# Designing an antibody Fv against a chemoreceptor zinc-binding domain protein

The target is a chemoreceptor zinc-binding domain-containing protein from Methylococcaceae.

Target sequence: MISFSNYMVQHVLYINGIQKCLKQHTEFNHKKPTECAFGKMFYADIKPKLDAFPKNKQDVIHELEQTHTAFHNAALRISHDNPDIEAAKQDAWLYSSKLINLLNGLEKM

Starting design: VH: QVQLVQSGAEVKKPGASVKVSCKGSGYNFGVYFIHWVRQAPGQRLEWIGEIQSRLSLKYYNQKFKGRVTLTVDISASTAYMELSSLRSEDTAVYYCARDTPKGFFSAGLDVWGQGTLVTVSS VL: DVVMTQSPLSLPVTPGEPASISCRSSQSDVLLEFLDQTNWYLQKPGQSPQLLIYGNDDRASGVPDRFSGSGSGTDFTLKISRVEAEDVGVYYCMQQYLFSLTFGQGTKVEIK

Modelled complex:
Amino acid sequence: MISFSNYMVQHVLYINGIQKCLKQHTEFNHKKPTECAFGKMFYADIKPKLDAFPKNKQDVIHELEQTHTAFHNAALRISHDNPDIEAAKQDAWLYSSKLINLLNGLEKM
Amino acid sequence: QVQLVQSGAEVKKPGASVKVSCKGSGYNFGVYFIHWVRQAPGQRLEWIGEIQSRLSLKYYNQKFKGRVTLTVDISASTAYMELSSLRSEDTAVYYCARDTPKGFFSAGLDVWGQGTLVTVSS
Amino acid sequence: DVVMTQSPLSLPVTPGEPASISCRSSQSDVLLEFLDQTNWYLQKPGQSPQLLIYGNDDRASGVPDRFSGSGSGTDFTLKISRVEAEDVGVYYCMQQYLFSLTFGQGTKVEIK
């Protein structure tokens, strides 16, 4: 049985790391979607077994993957050298909110 | 200059619905969450819900359980809150507020509308 | 459900003196530490609320440095180092947990 609570914990820790760097005016060490703790677990434990889930759960897991990738693509642009950093922060925040909602939904399924 | 301007006061009977508008200007309206907050006379602020149209994200306070509907018309830069099945306890000032772009993952309601008084009386 | 409890509920002050308002959250899940983001708002008489502090301790644009926020976990404090007459009104703490926002009862600050 796969628990999505560990994915929630890893996402929360990643967000908190970004927020600390923003508050301290330092640069965060951004990772690709496959390189963060969330991604390492997802691509090792969930993605290879996707077809074994019920179809409705497969659809939500697919949306989770897309949302996690979109989050990292937005978050990567969070750099003090980026003149569009405010748009990047907003996009990352929106995708993070969606990711958390999807994880909560999966945990209840 | 960033502004949120709300529709005027409403007087309603119990059982009716009310739809309050909130027009934004001076920023990219559809990118940020708009929150709705109410304040009954002499009472604390009470969060109703939030909406962001770019990713179709809506979140509601469960207290209002199906009575509230939040929508956005991006072309008019206007958010709407509709509250149905009105009761006398819904008499309050209803505010819209923009979430600040300065917080990363936190609500920070940095711009508020002027408020819309909704009075529910028989 | 999360409850935010403010203390005191009424705070008469003398201009020029410090003031302190506390806020406690019933939410104790420390794993979601980024959700410890507490805001402070001031509602002056007859006005809409205005944001003073976000992210526990960051001042909103235009807020004087006599206002400061602090705290973590479940306990948060707003301090006014030297109260001025324009600071009267009702102060609200607010905490976001996941998608829900919860306001405290308010603290009425008035000149005695």
């Amino acid at each position: 049985m796969i628990s999505f609570s560990n994915y929630m914990v890893q996402h929360v820790l990643y967000i908190n790391g970004i927020q600390k760097c923003l508050k301290q005016h330092t640069e965060f060490n951004h990772k690709k979607p496959t390189e963060c703790a969330f991604g390492k677990m997802f691509y090792a434990d969930i993605k290879p077994k996707l077809d074994a889930f019920p179809k409705n759960k497969q659809d939500v897991i697919h949306e989770l993957e897309q949302t996690h990738t979109a989050f990292h693509n937005a978050a990567l642009r969070i750099s003090h050298d980026n003149p569009d950093i405010e748009a990047a922060k907003q996009d990352a925040w929106l995708y993070s909110s969606k990711l958390i909602n999807l994880l909560n939904g999966l945990e209840k399924m | 200059q960033v502004q949120l301007v709300q529709s005027g006061a409403e007087v309603k009977k119990p059982g009716a619905s009310v739809k309050v508008s909130c027009k934004g200007s001076g920023y990219n309206f559809g990118v940020y969450f708009i929150h709705w907050v109410r304040q009954a006379p002499g009472q604390r602020l009470e969060w109703i819900g939030e909406i962001q149209s770019r990713l179709s994200l809506k979140y509601y306070n469960q207290k209002f359980k199906g009575r509230v509907t939040l929508t956005v018309d991006i072309s008019a830069s206007t958010a709407y809150m509709e509250l149905s099945s009105l009761r006398s306890e819904d008499t309050a000032v209803y505010y819209c507020a923009r979430d600040t772009p300065k917080g990363f993952f936190s609500a920070g309601l940095d711009v508020w509308g002027q408020g819309t008084l909704v009075t529910v009386s028989s | 459900d999360v409850v935010m409890t403010q203390s005191p509920l009424s705070l008469p002050v003398t201009p020029g003196e410090p003031a302190s308002i506390s806020c406690r959250s019933s939410q104790s899940d420390v794993l979601l530490e980024f959700l410890d983001q507490t805001n402070w708002y001031l509602q002056k008489p007859g006005q809409s609320p205005q944001l003073l502090i976000y992210g526990n301790d960051d001042r909103a644009s235009g807020v004087p440095d006599r206002f400061s926020g602090s705290g973590s976990g479940t306990d948060f404090t707003l301090k006014i180092s030297r109260v001025e007459a324009e600071d009267v009104g009702v102060y609200y703490c607010m905490q976001q947990y996941l998608f829900s926002l919860t306001f405290g009862q308010g603290t009425k600050v008035e000149i005695k």

Every structure and outcome here is a computed prediction, and none has been checked in the laboratory.

## The heavy-chain loops and the light-chain flank

Step 1 makes H:Y32→H and H:L57→G (H: and L: mark the binder's heavy and light chains, each numbered sequentially; target residues have no prefix). The tyrosine rests against Q90, the leucine against K98. Where does this variant stand relative to the starting design?

Prediction: Far behind. It cannot be placed reliably on the target, so its contacts are unknown. Both changes remove nonpolar surface, and either could be responsible.

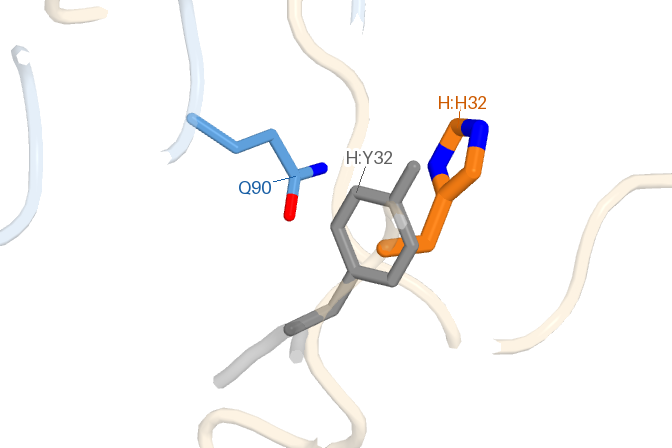
H:Y32→H beside Q90, with the old side chain gray, the new one orange and target residues blue. Dashes in these pictures mark polar contacts in a single prediction; some don't hold up in repeat predictions, and the text doesn't count them.

Step 2 pairs H:D99→E with L:D57→S. The first aspartate lies against W93; the second forms a salt bridge with K23. Does this improve, impair or maintain binding?

Prediction: It likely impairs binding, so the starting design stays. The glutamate still meets W93, but the serine finds no lasting partner and H:F105 leaves I100. Losing the charge pair is a plausible cause.

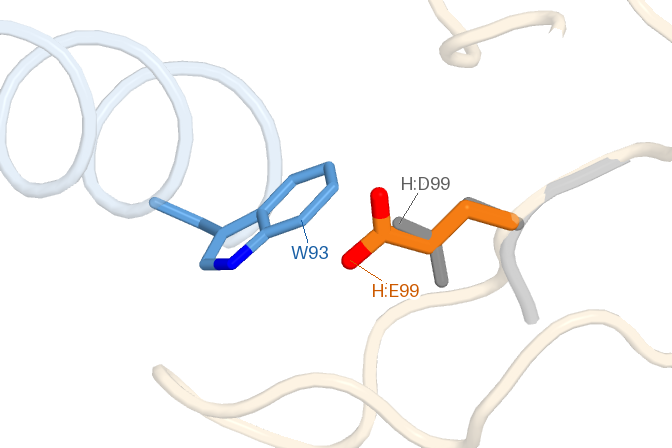
H:D99→E beside W93, with the old binder overlaid on the new pose.

Step 3 combines H:P101→L and L:F34→L. The proline grazes Q90, and the phenylalanine sits on V12. Is the pair positive, negative or null for affinity?

Prediction: Positive, most likely, and both changes carry forward. H:L101 only brushes W93 and L94, while L:L34 meets V9 and L13 and makes a backbone hydrogen bond to N16. H:F104 trades I18 and A92 for S96 and I100. The loops may fit this largely nonpolar surface better, though neither change can claim the credit alone.

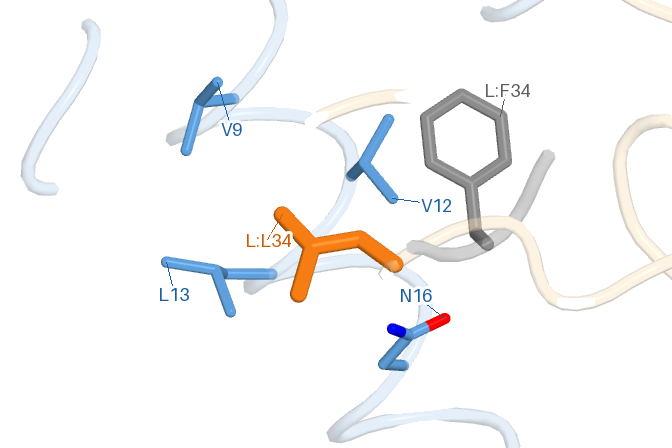
L:F34→L among V9, V12, L13 and N16, with the old binder overlaid on the new pose.

## Around D91 and N16

Step 4 makes H:V31→R, replacing a valine that leans on Q90. Would you expect this to help the binder engage the target?

Prediction: Yes, it should help, and this becomes the best design so far. The arginine forms a salt bridge with D91 and a hydrogen bond to the backbone of A87, while H:L101 settles onto L94. A long, positive side chain probably suits this spot because it reaches polar partners that valine cannot use.

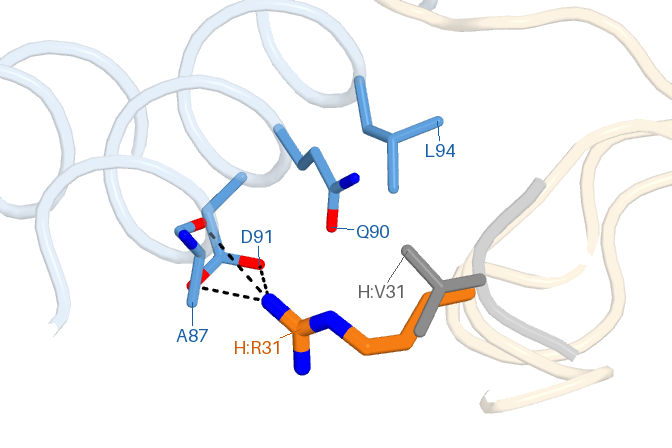
H:V31→R with A87, Q90, D91 and L94.

Step 5 tries H:R54→I and L:L34→N. The arginine pairs with D91; the leucine touches V12 and L13 and has a backbone hydrogen bond to N16. Would these changes compromise the binder's hold?

Prediction: Yes, probably, and both are dropped. The isoleucine rests on L94 and the asparagine hydrogen-bonds to N16, but a salt bridge to D91 is gone, as is the bond from H:R31 to A87. The new contacts apparently do not repay the lost charge and nonpolar packing.

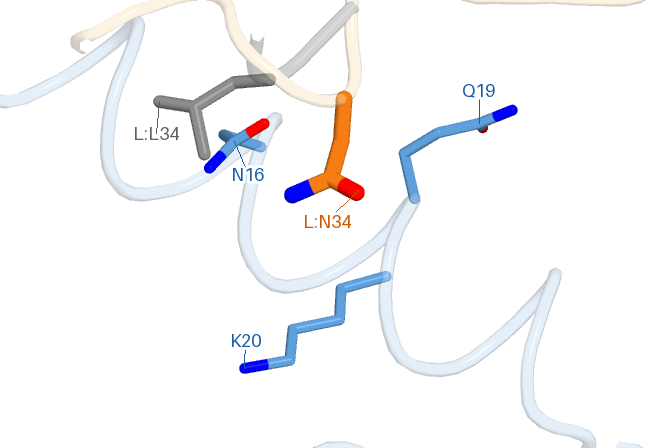
L:L34→N near N16, Q19 and K20, with the old binder overlaid on the new pose.

## The light chain at V12 and I100

Step 6 brings H:K102→I and L:L98→E. The lysine skims W93, and the leucine lightly touches I100 and N104. Where does the variant stand against the best design so far?

Prediction: Far behind. The isoleucine has no stable contact, the glutamate only grazes N104, and H:F104 loses W93 and S96. A charge beside the nonpolar I100 may be costly, though removing the lysine could also matter.

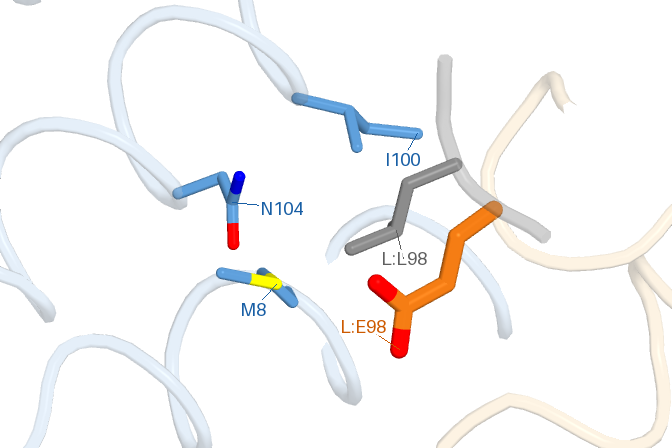
L:L98→E near M8, I100 and N104.

Step 7 makes L:L34→F, restoring the starting residue, and L:L98→F. The first leucine contacts V12, L13 and N16; the second just reaches I100 and N104. Do the two rings improve, impair or maintain binding?

Prediction: They likely improve it, and both are kept. L:F34 lies across V12, L13 and N16, while L:F98 spans V12 and I100. The larger side chain at L:98 plausibly fills a nonpolar gap, although its effect is not separated from its partner's.

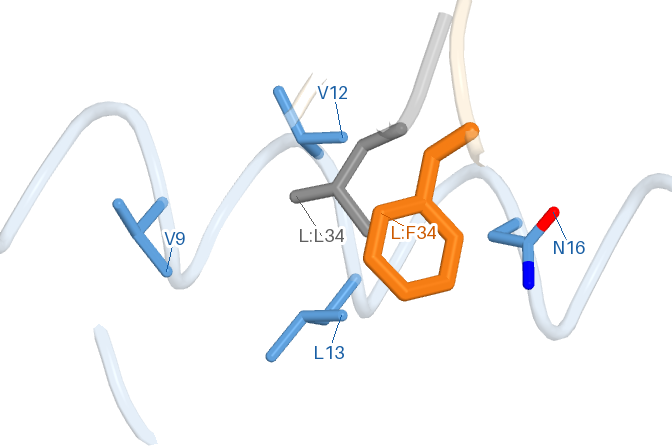
L:L34→F among V9, V12, L13 and N16.

## The heavy chain around Q90 and W93

Step 8 changes only H:Y32→E. The tyrosine now makes just a glancing contact with Q90. How would you rate this for affinity: positive, negative or null?

Prediction: Strongly negative, most likely. The glutamate holds nothing steadily, H:Y59 and H:F105 lose S97, and L:L31 loses V12. The tyrosine's faint contact does not explain so large a drop; perhaps its ring supports the loops, or a negative charge is unwelcome near D91.

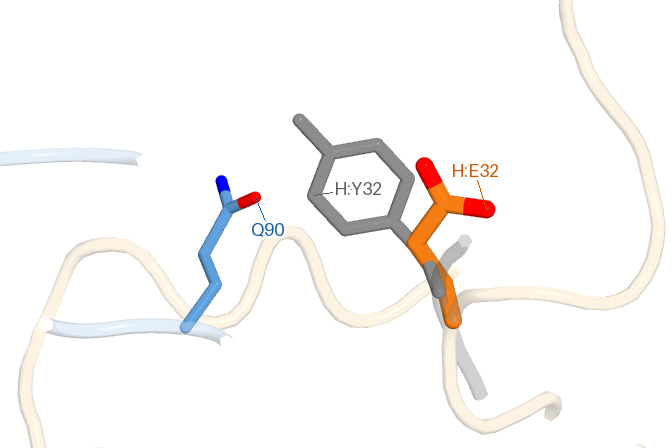
H:Y32→E beside Q90.

Step 9 joins H:F104→L with H:S106→P. The phenylalanine nestles among V12, I15, W93 and S96, whereas the serine has no regular partner on the target. Would you expect this to help engagement?

Prediction: No, it should hinder engagement severely. The leucine shifts to I15, I18 and K89, with a backbone hydrogen bond to Q19, and the proline meets W93. Contacts with L94 and S97 are lost elsewhere, suggesting that the smaller side chain, the stiffer backbone or both reposition the third heavy-chain loop.

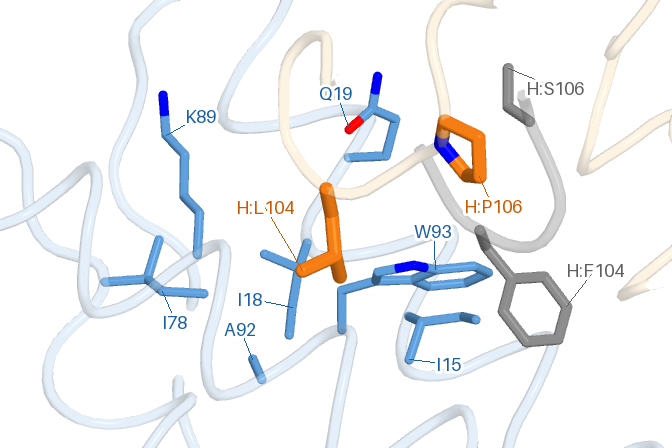
H:F104→L and H:S106→P near I15, I18, Q19, K89 and W93, with the old binder overlaid on the new pose.

Step 10 makes H:G103→I, at a glycine that brushes W93. Would this compromise the binder's hold?

Prediction: Unlikely; the hold probably stays about the same, and the glycine is retained. The isoleucine only skims Q19 and W93. H:Y32 gains a hydrogen bond to Q90 as H:R31 loses one, and such exchanges may simply cancel.

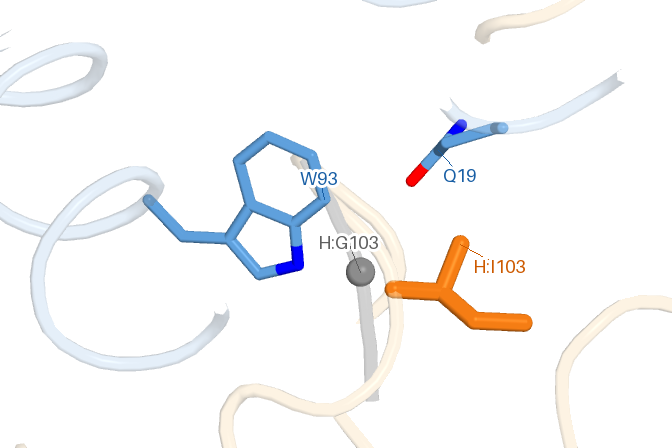
H:G103→I beside Q19 and W93.

## The helix face from D91 to I100

Step 11 combines H:R54→Y and H:F105→L. The arginine makes a salt bridge with D91, and the phenylalanine covers S97 and I100. Is this variant ahead of, behind or level with the best design so far?

Prediction: Behind, by a wide margin. The tyrosine lies on L94 with no charge to offer D91, and the leucine makes no lasting contact. Both losses could contribute. As in step 5, a variant that trades this salt bridge for contact with L94 fares poorly.

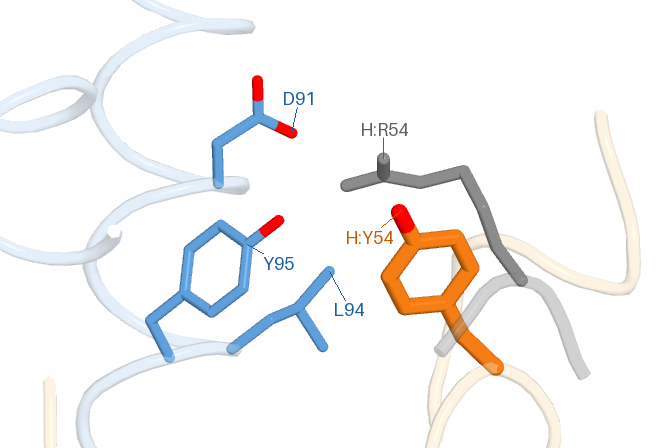
H:R54→Y near D91, L94 and Y95.

Step 12 pairs H:F105→L with L:F34→L. The heavy-chain ring sits on S97 and I100, the light-chain ring on V12, L13 and N16. What is your estimate: is binding improved, impaired or maintained?

Prediction: Likely impaired. H:L105 scarcely reaches S97, L:L34 only grazes its three neighbors, and L:F98 loses V12. Leucine may be too small to keep this packing. Since L:L34 is part of a gain in step 3, suspicion falls more on H:105, though the surroundings now differ.

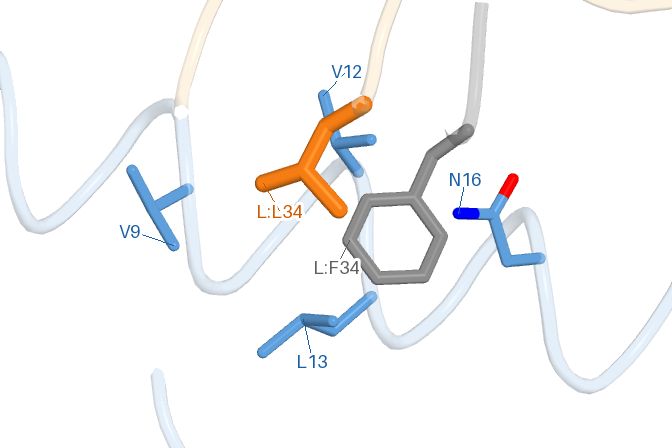
L:F34→L among V9, V12, L13 and N16.

## The third loops of both chains

Step 13 makes H:S106→P alone, at a serine with no steady hold on the target. Is it positive, negative or null for affinity?

Prediction: Most likely negative, and heavily so. The proline gains contact with W93, but H:L101 moves from L94 to W93, H:F104 leaves S96, and H:Y59 loses its hydrogen bond to S97. Proline restricts the backbone and removes an amide hydrogen, so it probably distorts the loop. This change alone could account for step 9.

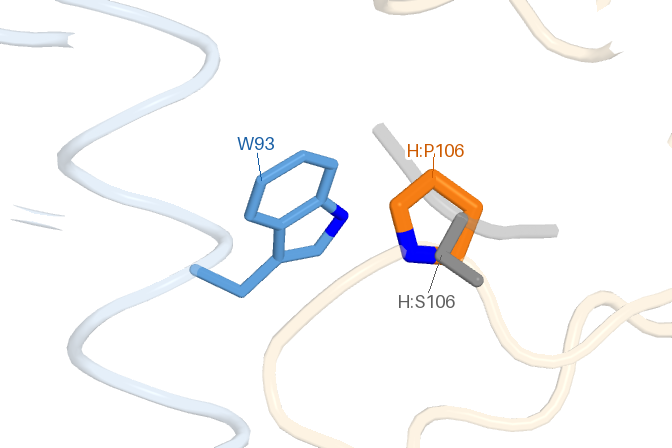
H:S106→P beside W93.

Step 14 tries H:K102→V together with H:S106→P. The lysine lightly touches W93, and the serine has no consistent target contact. Should this pair help the binder engage?

Prediction: No, it should hinder it greatly. Neither new residue stays in contact with the target, and the same links to L94, S96 and S97 disappear. The valine apparently does nothing to rescue the proline-bearing loop.

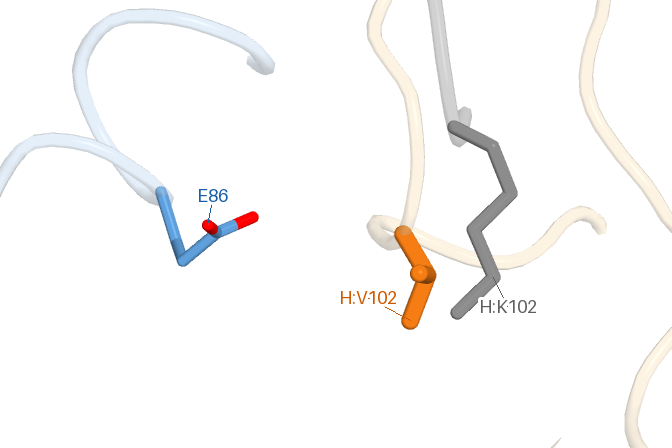
H:K102→V shown with E86, with the old binder overlaid on the new pose.

Step 15 makes H:F104→L and L:F99→G. The first ring contacts V12, I15, W93 and S96; the second rests on I100 and N101. Would this compromise the hold on the target?

Prediction: Yes, likely to a large degree, and neither change is kept. The leucine finds I15, S97 and I100, the glycine has no stable contact, and H:Y59 and H:F105 lose S97. Removing two rings probably leaves the interface underfilled, though their shares cannot be separated.

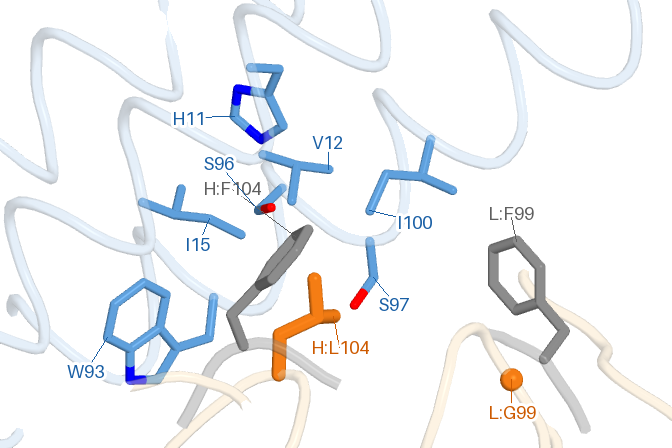
H:F104→L and L:F99→G near V12, I15, W93, S96, S97 and I100.

## The whole interface

The best design overall comes from step 7 and is predicted to bind far better than the start. It carries H:V31→R, H:P101→L and L:L98→F, with L:34 back at phenylalanine.

Final design: VH: QVQLVQSGAEVKKPGASVKVSCKGSGYNFGRYFIHWVRQAPGQRLEWIGEIQSRLSLKYYNQKFKGRVTLTVDISASTAYMELSSLRSEDTAVYYCARDTLKGFFSAGLDVWGQGTLVTVSS VL: DVVMTQSPLSLPVTPGEPASISCRSSQSDVLLEFLDQTNWYLQKPGQSPQLLIYGNDDRASGVPDRFSGSGSGTDFTLKISRVEAEDVGVYYCMQQYFFSLTFGQGTKVEIK

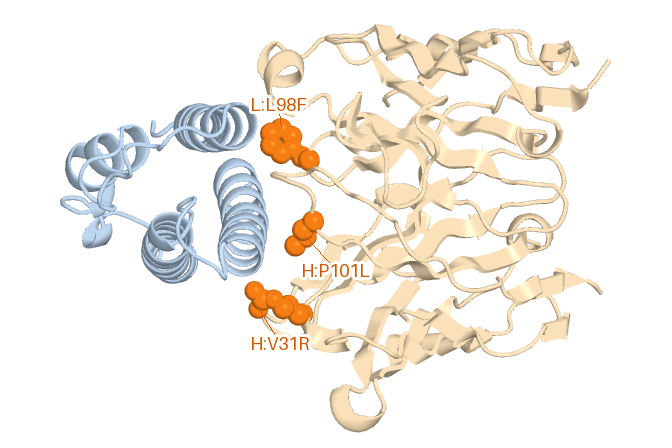
The final complex, with the target pale blue, the binder pale orange and side chains that differ from the start as orange spheres.

What does this target want from a binder? The predictions favor large nonpolar side chains across its helical surface: H:F104 on V12, I15 and W93, H:F105 on S97 and I100, and L:F98 and L:F99 around I100. Phenylalanine and leucine at L:34 each appear in improved designs, and H:L101 covers L94. Near D91, the predictions favor arginine at H:31 and probably H:54. Of these preferences, only H:R31 rests on an isolated change.

They also favor keeping H:Y32 and H:S106, despite little direct contact: glutamate at the first and proline at the second are each very costly alone. With less certainty, they argue against shrinking the third-loop phenylalanines, putting polar or charged residues at L:34 or L:98, and giving up salt bridges to D91 or K23.